Single and paired edits to a minibinder for a DUF2383 domain-containing protein

The target is a DUF2383 domain-containing protein from Chondromyces, and the binder is a minibinder of 73 residues built from three helices.

Target sequence: MAIMGNDKTVIDLLNELIELEYEAIEAYEAAVGRVEESRDRARIQGFLGEHLRQVRELCALVRQLGGEPASASDLKQMLKRGKVVIVGLFGDRPVLEAMKVNEAESERLHERIAARPGLPDAVRLVLRKHLATEHRHHDWIVDRLDAGAGLLRL
Starting binder sequence: SEERKEEARYALRMAERVVRYSDNPANVLLVLLSFLVRFGVISREEAREMYETGDVSPEEALERLRELVRRLS

Predicted structure:
């Protein structure tokens, strides 16, 4: 494993990604409870399941590298507060926008980690698999927003 | 309360991410106005008017949320 001087370690970056994935999971959980269109809700439930799998895989990678995955205790507090905040958003459009931003941020961080010199091939392969999933999620959300998902509910 | 402070910090973090990464300013404004209403900075009626008239930019709304978080700190 390559550790570069003052740069974050691969383990640190994977833990940042795990925290980001938990934020995404929180947004998807809130969206499942808020989105009015049943086909959209079903699709978002599927995305939630895929993010839960991604977190398990990232935690396994961290353990394989000899690290400790980001704390579930800290994540539980964050999920509770985020759910309250996301439920307060006005209608489906801002919820979908928050989900889109979560996907874009996750994609950027996956790419940054996957591009590191000396990254084990097994880690890079998992991140590339996650990236393909993130692209599908992002594309669906963009298509839904472009199709006029949700009414303005101020 | 401490829970309200933590919720406001979370909302600000999400708002900053949305402003930074979103390519849709109208949707960004909806997120920001929702938070301003949630934390009592503006009423729901004020948010509707601001959104419909365009009187508040996303950048202005974000600064109001930052100011709220600073006051709660």
């Amino acid at each position: 494993m390559a550790i570069m001087g003052n740069d974050k370690t691969v383990i640190d970056l994977l833990n940042e990604l795990i925290e980001l994935e938990y934020e995404a999971i929180e947004a998807y959980e809130a969206a499942v409870g808020r989105v009015e269109e049943s086909r959209d809700r079903a699709r978002i439930q599927g995305f939630l399941g895929e993010h839960l799998r991604q977190v398990r895989e990232l935690c396994a990678l961290v353990r394989q590298l000899g690290g400790e995955p980001a704390s579930a205790s800290d994540l539980k507090q964050m999920l509770k507060r985020g759910k309250v905040v996301i439920v307060g958003l006005f209608g489906d459009r801002p919820v979908l926008e928050a989900m889109k931003v979560n996907e874009a941020e996750s994609e950027r961080l996956h790419e940054r980690i996957a591009a590191r010199p000396g990254l084990p091939d097994a880690v890079r392969l998992v991140l590339r698999k996650h990236l393909a999933t993130e692209h599908r999620h992002h594309d669906w959300i963009v298509d839904r927003l472009d199709a006029g998902a949700g009414l303005l509910r101020l | 309360s401490e829970e309200r402070k933590e919720e406001a910090r979370y909302a600000l973090r999400m708002a900053e991410r949305v402003v930074r990464y979103s390519d849709n300013p109208a949707n960004v404004l909806l997120v920001l106005l929702s938070f301003l209403v949630r934390f009592g900075v503006i009423s729901r009626e004020e948010a509707r008017e601001m959104y419909e008239t365009g009187d508040v930019s996303p950048e202005e709304a974000l600064e109001r949320l930052r100011e709220l978080v600073r006051r709660l700190s």

Every structure and every change in binding described here was computed, not measured.

The first mutant carries S34K, made on the starting binder, which is the first working design. S34 sits in helix 2, where it packs against the target's L89 and F90 and its side chain hydrogen-bonds to the backbone of F90. Computationally, the binder carrying S34K binds far less well than the working design, so S34 stays. The model does not settle on a reliable position for K34, so its contacts cannot be read. A likely reason is size: a long side chain replaces a very small one against the target's loop.

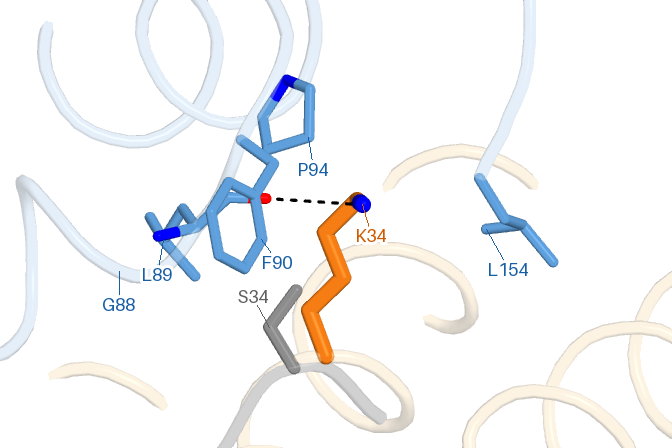
S34K in close-up, with the old side chain gray, the new one orange and the target's residues, including L89, F90 and P94, blue. Here and below, any dashes link polar atoms that lie close in one sampled model; the text goes by what most predictions agree on, which may be fewer bonds.

The next mutant carries M14L. M14 lies in helix 1 and packs on the target's I86. With M14L in place, predicted binding to the target is stronger than for the working design, and L14 is carried forward. The new leucine packs on the target's A98 instead of I86. Elsewhere, the binder's E7 now also packs on the target's V85, while S22 no longer packs on E97 but keeps its hydrogen bond there. Both side chains are hydrophobic and of similar size, so the contacts do not really explain the gain.

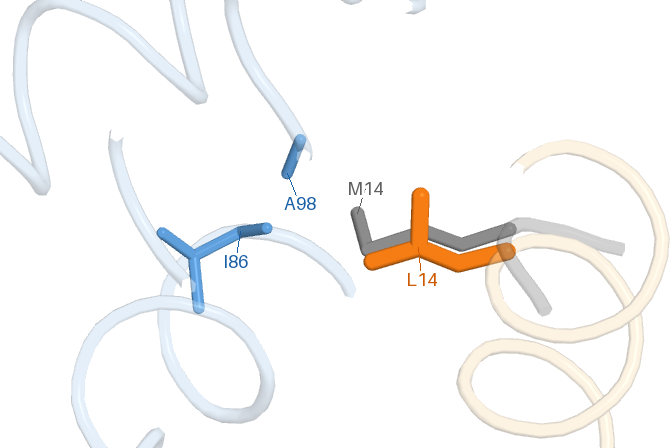
M14L in close-up, with the target's I86 and A98.

The next mutant carries R17W. In helix 1 of the working design, R17 forms salt bridges with the target's E23 and E105, hydrogen-bonds to N102 and packs on E105. For predicted binding to the target, R17W is severely harmful, and R17 is kept. W17 packs on the target's L20, V101 and E105, so the site does not lack contact. What it lacks is positive charge, and the probable cost is that two acidic target residues lose their partner.

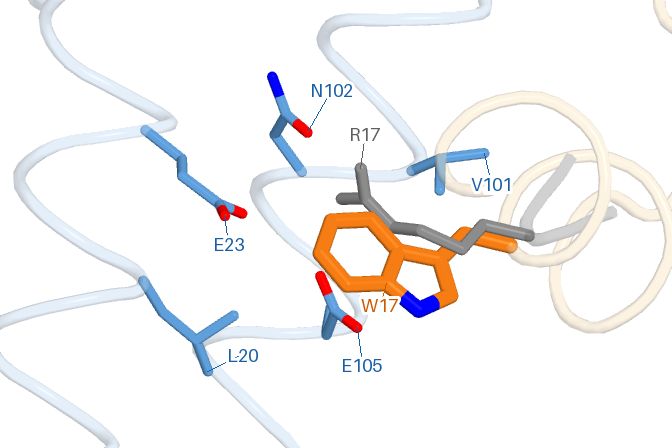
R17W in close-up, with the target's L20, E23, V101, N102 and E105.

The next mutant carries S22N. S22 sits in the loop between helices 1 and 2, where it hydrogen-bonds to the target's E97. For S22N, the model expects binding to fall sharply, and S22 remains. N22 has no steady contact with the target, although asparagine is also polar. Contacts shift farther away too: the binder's E7 loses its salt bridge with the target's R81, while R48 and Y51 give up packing on L154 and L152. The lost hydrogen bond probably contributes, but with so many changes its share cannot be separated.

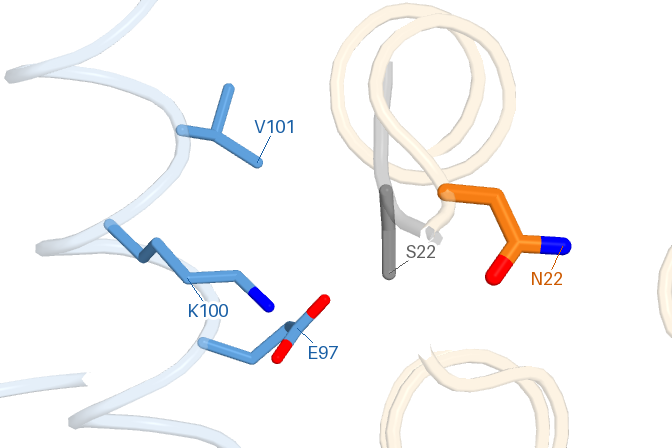
S22N in close-up, with the target's E97, K100 and V101.

The next mutant carries E7L. E7, in helix 1, forms a salt bridge with the target's R81 and packs on V85. Computationally, the binder carrying E7L binds less well than the working design, and E7 stays. L7 still packs on R81 and picks up V84, but it cannot pair with the arginine's charge. That lost pairing is the likeliest reason for the decline.

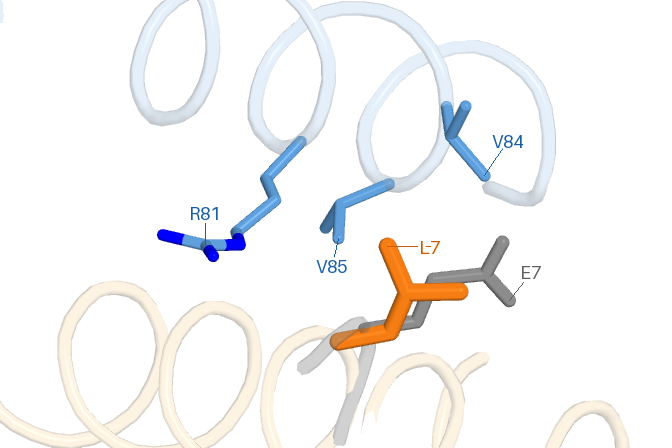
E7L in close-up, with the target's R81, V84 and V85.

The next mutant carries two edits, E3P and E7M, both in helix 1. E3 only grazes the target's R81, while E7 makes the same salt bridge with R81 and packing on V85 as before. With E3P and E7M in place, predicted binding to the target is weaker than for the working design, and neither edit is kept. P3 has no steady contact, and M7 packs on R81 and V84, much as L7 does. Loss of the charge pair with R81 may again matter, but proline is also poorly suited to many helix positions, and the two effects cannot be told apart here.

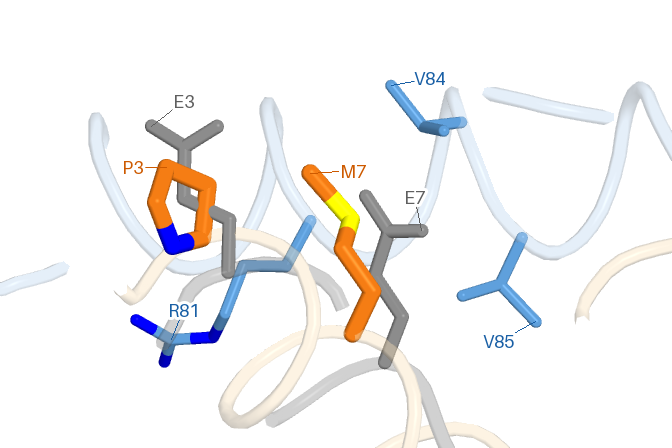
E3P and E7M in close-up, with the target's R81, V84 and V85.

The next mutant carries S34L. The serine it replaces, in helix 2, packs on the target's L89 and F90 and hydrogen-bonds to the backbone of F90. For predicted binding to the target, S34L is severely harmful, and S34 is retained. No trustworthy placement emerges for L34. Because this side chain is uncharged and greasy, charge alone cannot account for the trouble at position 34; bulk is what leucine and lysine share, and it is the more likely cause.

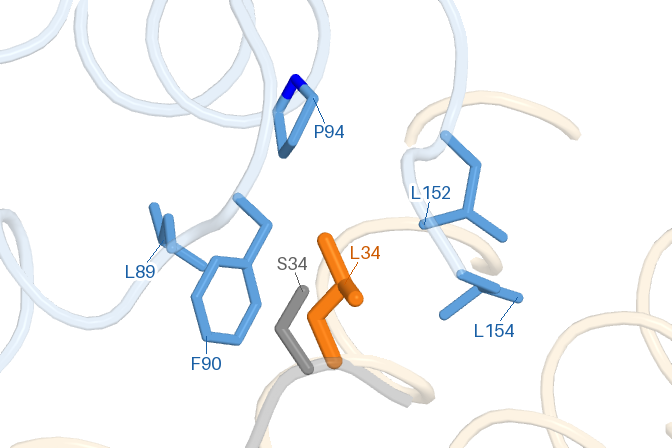
S34L in close-up, with the target's L89, F90, P94, L152 and L154.

The next mutant returns to S34K, this time on a working design that already carries L14. S34 has the same partners as before: the target's L89 and F90, with a hydrogen bond to the backbone of F90. For S34K, the model expects binding to fall sharply, and serine stays. K34 still has no dependable modelled position. L14 does not rescue the edit, which fits the inference that the site has little room for a long side chain.

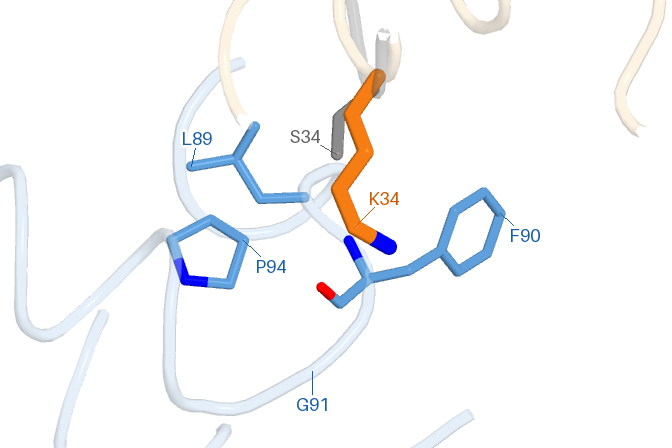
S34K on the design carrying L14, with the target's L89, F90, G91 and P94.

The next mutant carries N27D. N27, near the start of helix 2, hydrogen-bonds to the target's R93 and E97 and packs on both. Computationally, the binder carrying N27D binds less well than the working design, so N27 is kept. D27 gains a salt bridge with R93 but places its negative charge close to that of E97. The likely reading is that the attraction to one neighbor does not repay the repulsion from the other and the loss of N27's hydrogen bonds.

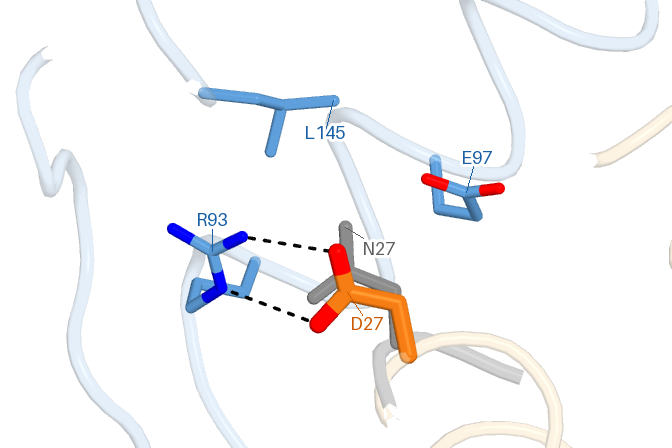
N27D in close-up, with the target's R93, E97 and L145.

The next mutant carries E7Q and A11R, both in helix 1. E7 holds its salt bridge with the target's R81 and packs on V85; A11 makes only slight contact with V85. With E7Q and A11R in place, predicted binding to the target is far weaker than for the working design, and both edits are dropped. Q7 makes only glancing contact with E26, R81 and V84, while R11 packs on V84. The whole binder also shifts on the target, and S34 loses its hydrogen bond to the backbone of F90. Q7 has no charge to offer R81, and R11 is much larger than alanine; either could contribute, and the pair does not show which matters more.

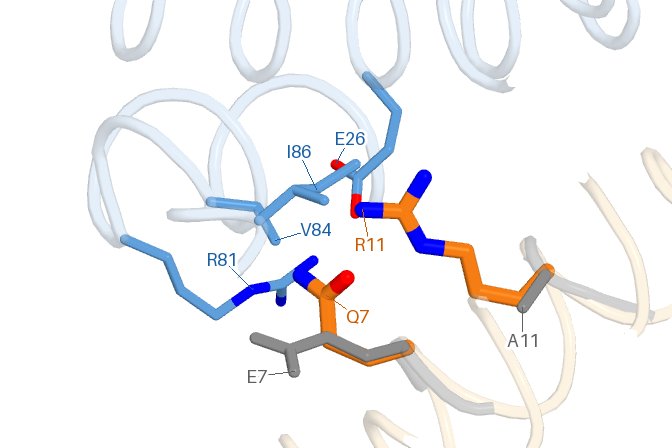
E7Q and A11R in close-up, with the old binder laid onto the new pose and the target's E26, R81, V84 and I86.

The next mutant carries Y10E and S34L. Y10, in helix 1, packs on the target's M78, G82 and V85; S34, in helix 2, packs on L89 and F90 and hydrogen-bonds to the backbone of F90. For predicted binding to the target, the pair is severely harmful, and both original residues stay. Neither new side chain has a position the model can vouch for. S34L alone is already predicted to be very costly, so this mutant says little about Y10E itself, even though a charged residue seems a poor match for a largely nonpolar patch.

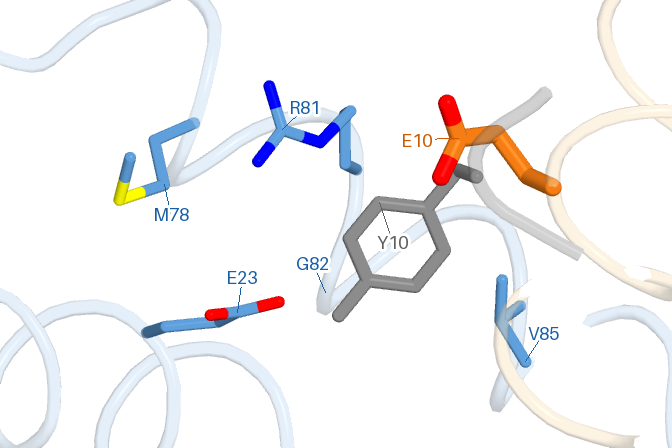
Y10E in close-up, with the target's E23, M78, R81, G82 and V85.

The next mutant carries R44I. R44, in helix 3, packs on the target's F90 and L154. For R44I, the model expects binding to fall, and R44 remains. I44 keeps the contact with L154 but no longer reaches F90, plausibly because isoleucine is shorter than arginine. The binder's E7 also loses its salt bridge with R81, and Y10 and L30 lose packing on M78 and L152, so the local change may be only part of the cause.

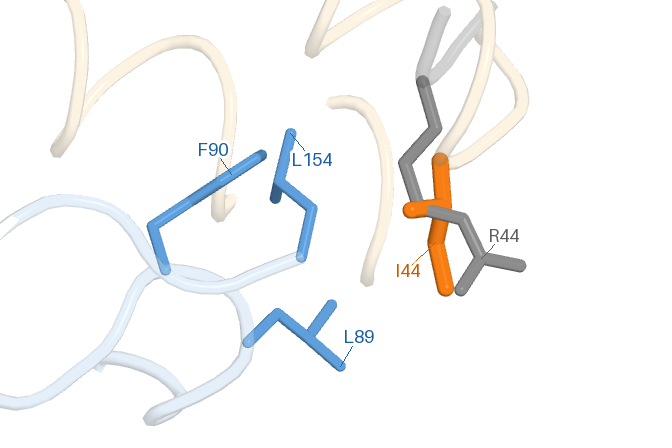
R44I in close-up, with the target's L89, F90 and L154.

The next mutant carries R38H. R38, in helix 2, has only light contact with the target's V84 and G88. Computationally, the binder carrying R38H binds about as well as the working design, so the edit is not adopted. H38 touches V84 just as lightly. The binder's E7 and A11 gain packing on V84 and V85, with no predicted benefit. An edit that trades one marginal contact for another would be expected to change little.

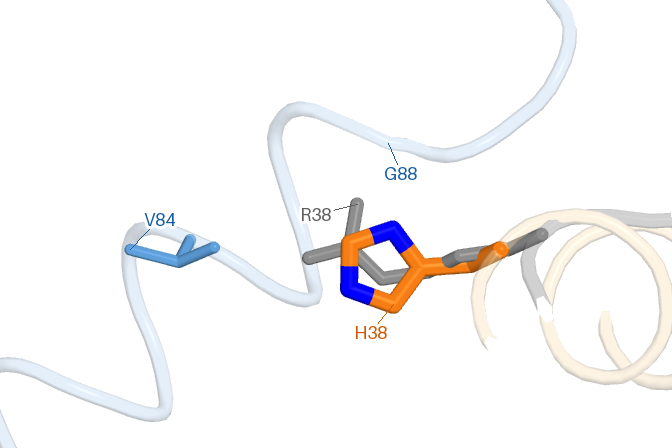
R38H in close-up, with the target's V84 and G88.

The next mutant carries R17K and R38F. R17, in helix 1, forms salt bridges with the target's E23 and E105, hydrogen-bonds to N102 and packs on E105. R38, in helix 2, only skims V84 and G88. With R17K and R38F in place, predicted binding to the target is stronger than for the working design, and both edits are carried forward. K17 preserves the salt bridges and the hydrogen bond and adds packing on V101, while F38 packs firmly on V84. A hydrophobic ring beside a valine is a plausible source of the gain, but the two edits came together and neither can be given the credit.

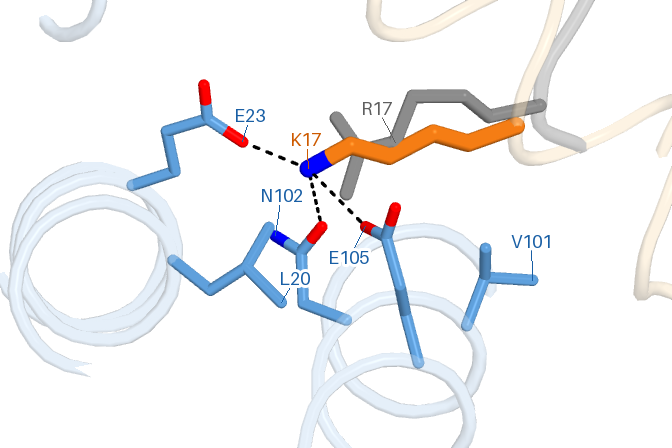
R17K in close-up, with the target's L20, E23, V101, N102 and E105.

The next mutant brings back N27D, now on a working design with L14, K17 and F38. Here N27 packs on the target's R93 and E97 and hydrogen-bonds to E97. For predicted binding to the target, N27D is inconsequential, and N27 stays. D27 again pairs with R93 and again sits close to the like charge of E97. The two effects may roughly cancel in this setting; the contacts do not show why the same edit was expected to cost more earlier.

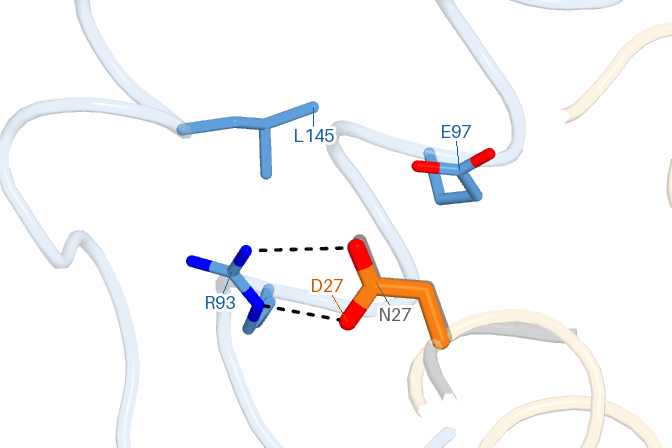
N27D on the design carrying L14, K17 and F38, with the target's R93, E97 and L145.

The next mutant carries L30K. L30, in helix 2, packs on the target's R93, P94 and L152. For L30K, the model expects binding to fall sharply, and L30 is kept. K30 packs on F90 but loses P94 and L152, and its positive charge lies near that of R93. Putting a charge where a hydrophobic side chain had been, close to a like charge, is the probable reason. The binder's E7 also loses its contacts with R81 and V85.

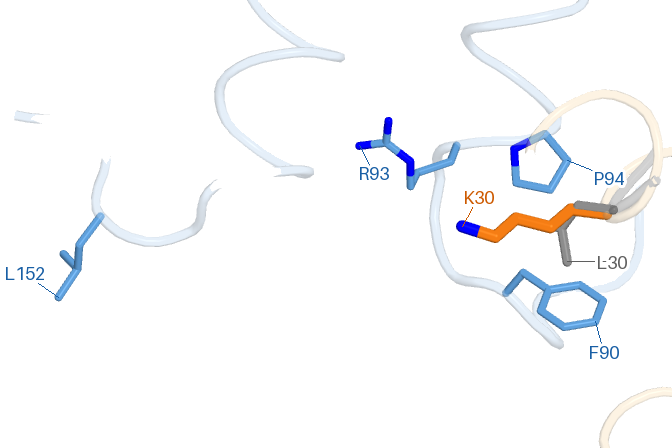
L30K in close-up, with the target's F90, R93, P94 and L152.

The next mutant carries F35L. F35, in helix 2, packs on the target's V85 and L89. Computationally, the binder carrying F35L binds better than the working design, and L35 is carried forward. L35 keeps L89 but gives up V85. Meanwhile the binder's Y10 gains packing on E23 and M78, and E6 gains M78. A smaller hydrophobic side chain may let helix 1 settle more closely against the target, though this is only an inference from those neighboring gains.

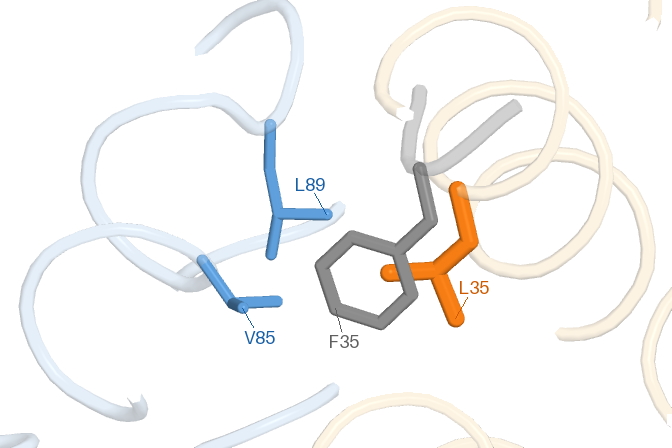
F35L in close-up, with the target's V85 and L89.

The next mutant carries K17L and L30F. K17, in helix 1, forms salt bridges with the target's E23 and E105, hydrogen-bonds to N102 and packs on E105; L30, in helix 2, packs on R93, P94 and L152. With K17L and L30F in place, predicted binding to the target is far weaker than for the working design, and neither edit is kept. F30 spreads over F90, P94, L152, R153 and L154, so that side gains contact. L17 packs on V101 and E105 but has no charge, and the binder's R13 also loses its salt bridge with E105. The lost charge pairing is a likely contributor, but the effect of F30 alone remains unknown.

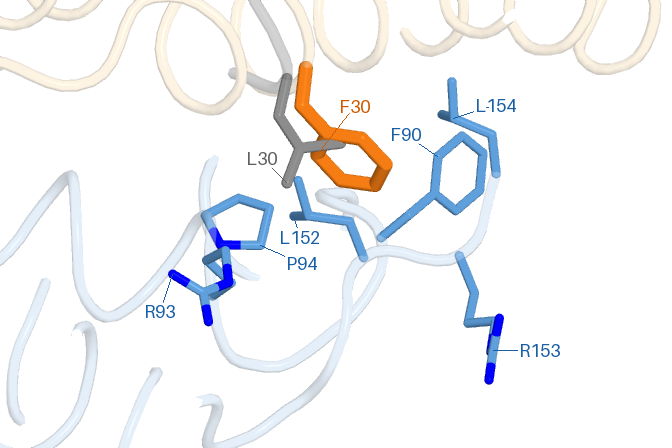
L30F in close-up, with the target's F90, R93, P94, L152, R153 and L154.

The next mutant carries S34A. In the working design, S34 packs on the target's F90 and hydrogen-bonds to its backbone. For predicted binding to the target, S34A is inconsequential, and serine is retained. A34 packs on P94 and cannot make the side-chain hydrogen bond, while the binder's R44 loses its packing on L154. That alanine is tolerated where lysine and leucine are not suggests that small size matters more here than the hydrogen bond.

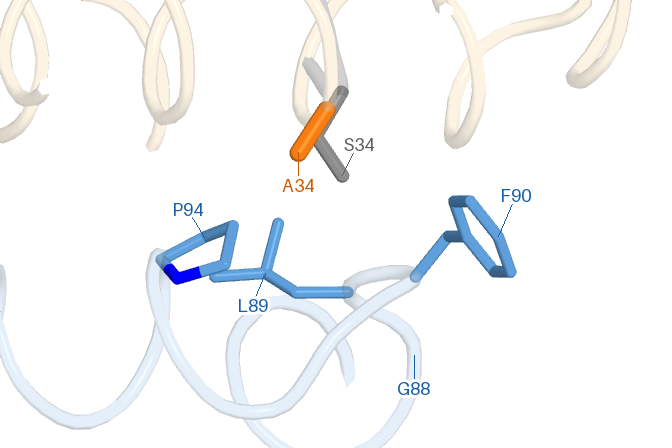
S34A in close-up, with the target's G88, L89, F90 and P94.

The best design overall is therefore the one carrying M14L, R17K, R38F and F35L. It is predicted to bind far better than the starting binder, and the model is confident in its interface.

Final binder sequence: SEERKEEARYALRLAEKVVRYSDNPANVLLVLLSLLVFFGVISREEAREMYETGDVSPEEALERLRELVRRLS

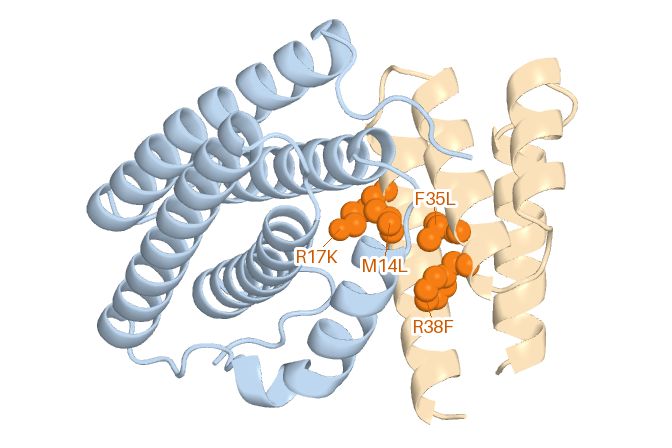
The whole final complex, with the target pale blue, the binder pale orange and the side chains that differ from the start shown as orange spheres.

What the predictions favor for this target is a binder that matches charge along helix 1 and stays hydrophobic, but not bulky everywhere, along helix 2. Position 17 calls for a basic side chain facing the target's E23 and E105: arginine and lysine both serve, tryptophan does not, and leucine appears only in a paired mutant predicted to be much weaker. Position 7 favors glutamate opposite the target's R81; every neutral replacement comes with weaker predicted binding, though only leucine was tried alone. At position 14, leucine is preferred to methionine.

In the loop, S22 is best left alone, since even the similar asparagine is predicted to be costly. At position 27, asparagine is the safer choice beside the target's R93 and E97; aspartate ranges from harmful to neutral depending on the rest of the design. Position 30 wants a hydrophobic residue against the target's P94 and L152, and lysine should be avoided; phenylalanine is unresolved. Position 34 needs a small side chain, serine or alanine, next to the target's F90. Position 35 favors leucine over phenylalanine. Phenylalanine at 38 looks promising against V84, but it was never separated from R17K. In helix 3, R44 is worth keeping for its reach to F90 and L154.

Y10 packs on a largely nonpolar patch and is sensibly retained, although its one replacement came alongside a harmful edit. The main things to avoid are removing a charge that has an opposite partner on the target, placing a charge beside a like one, and forcing bulk into position 34.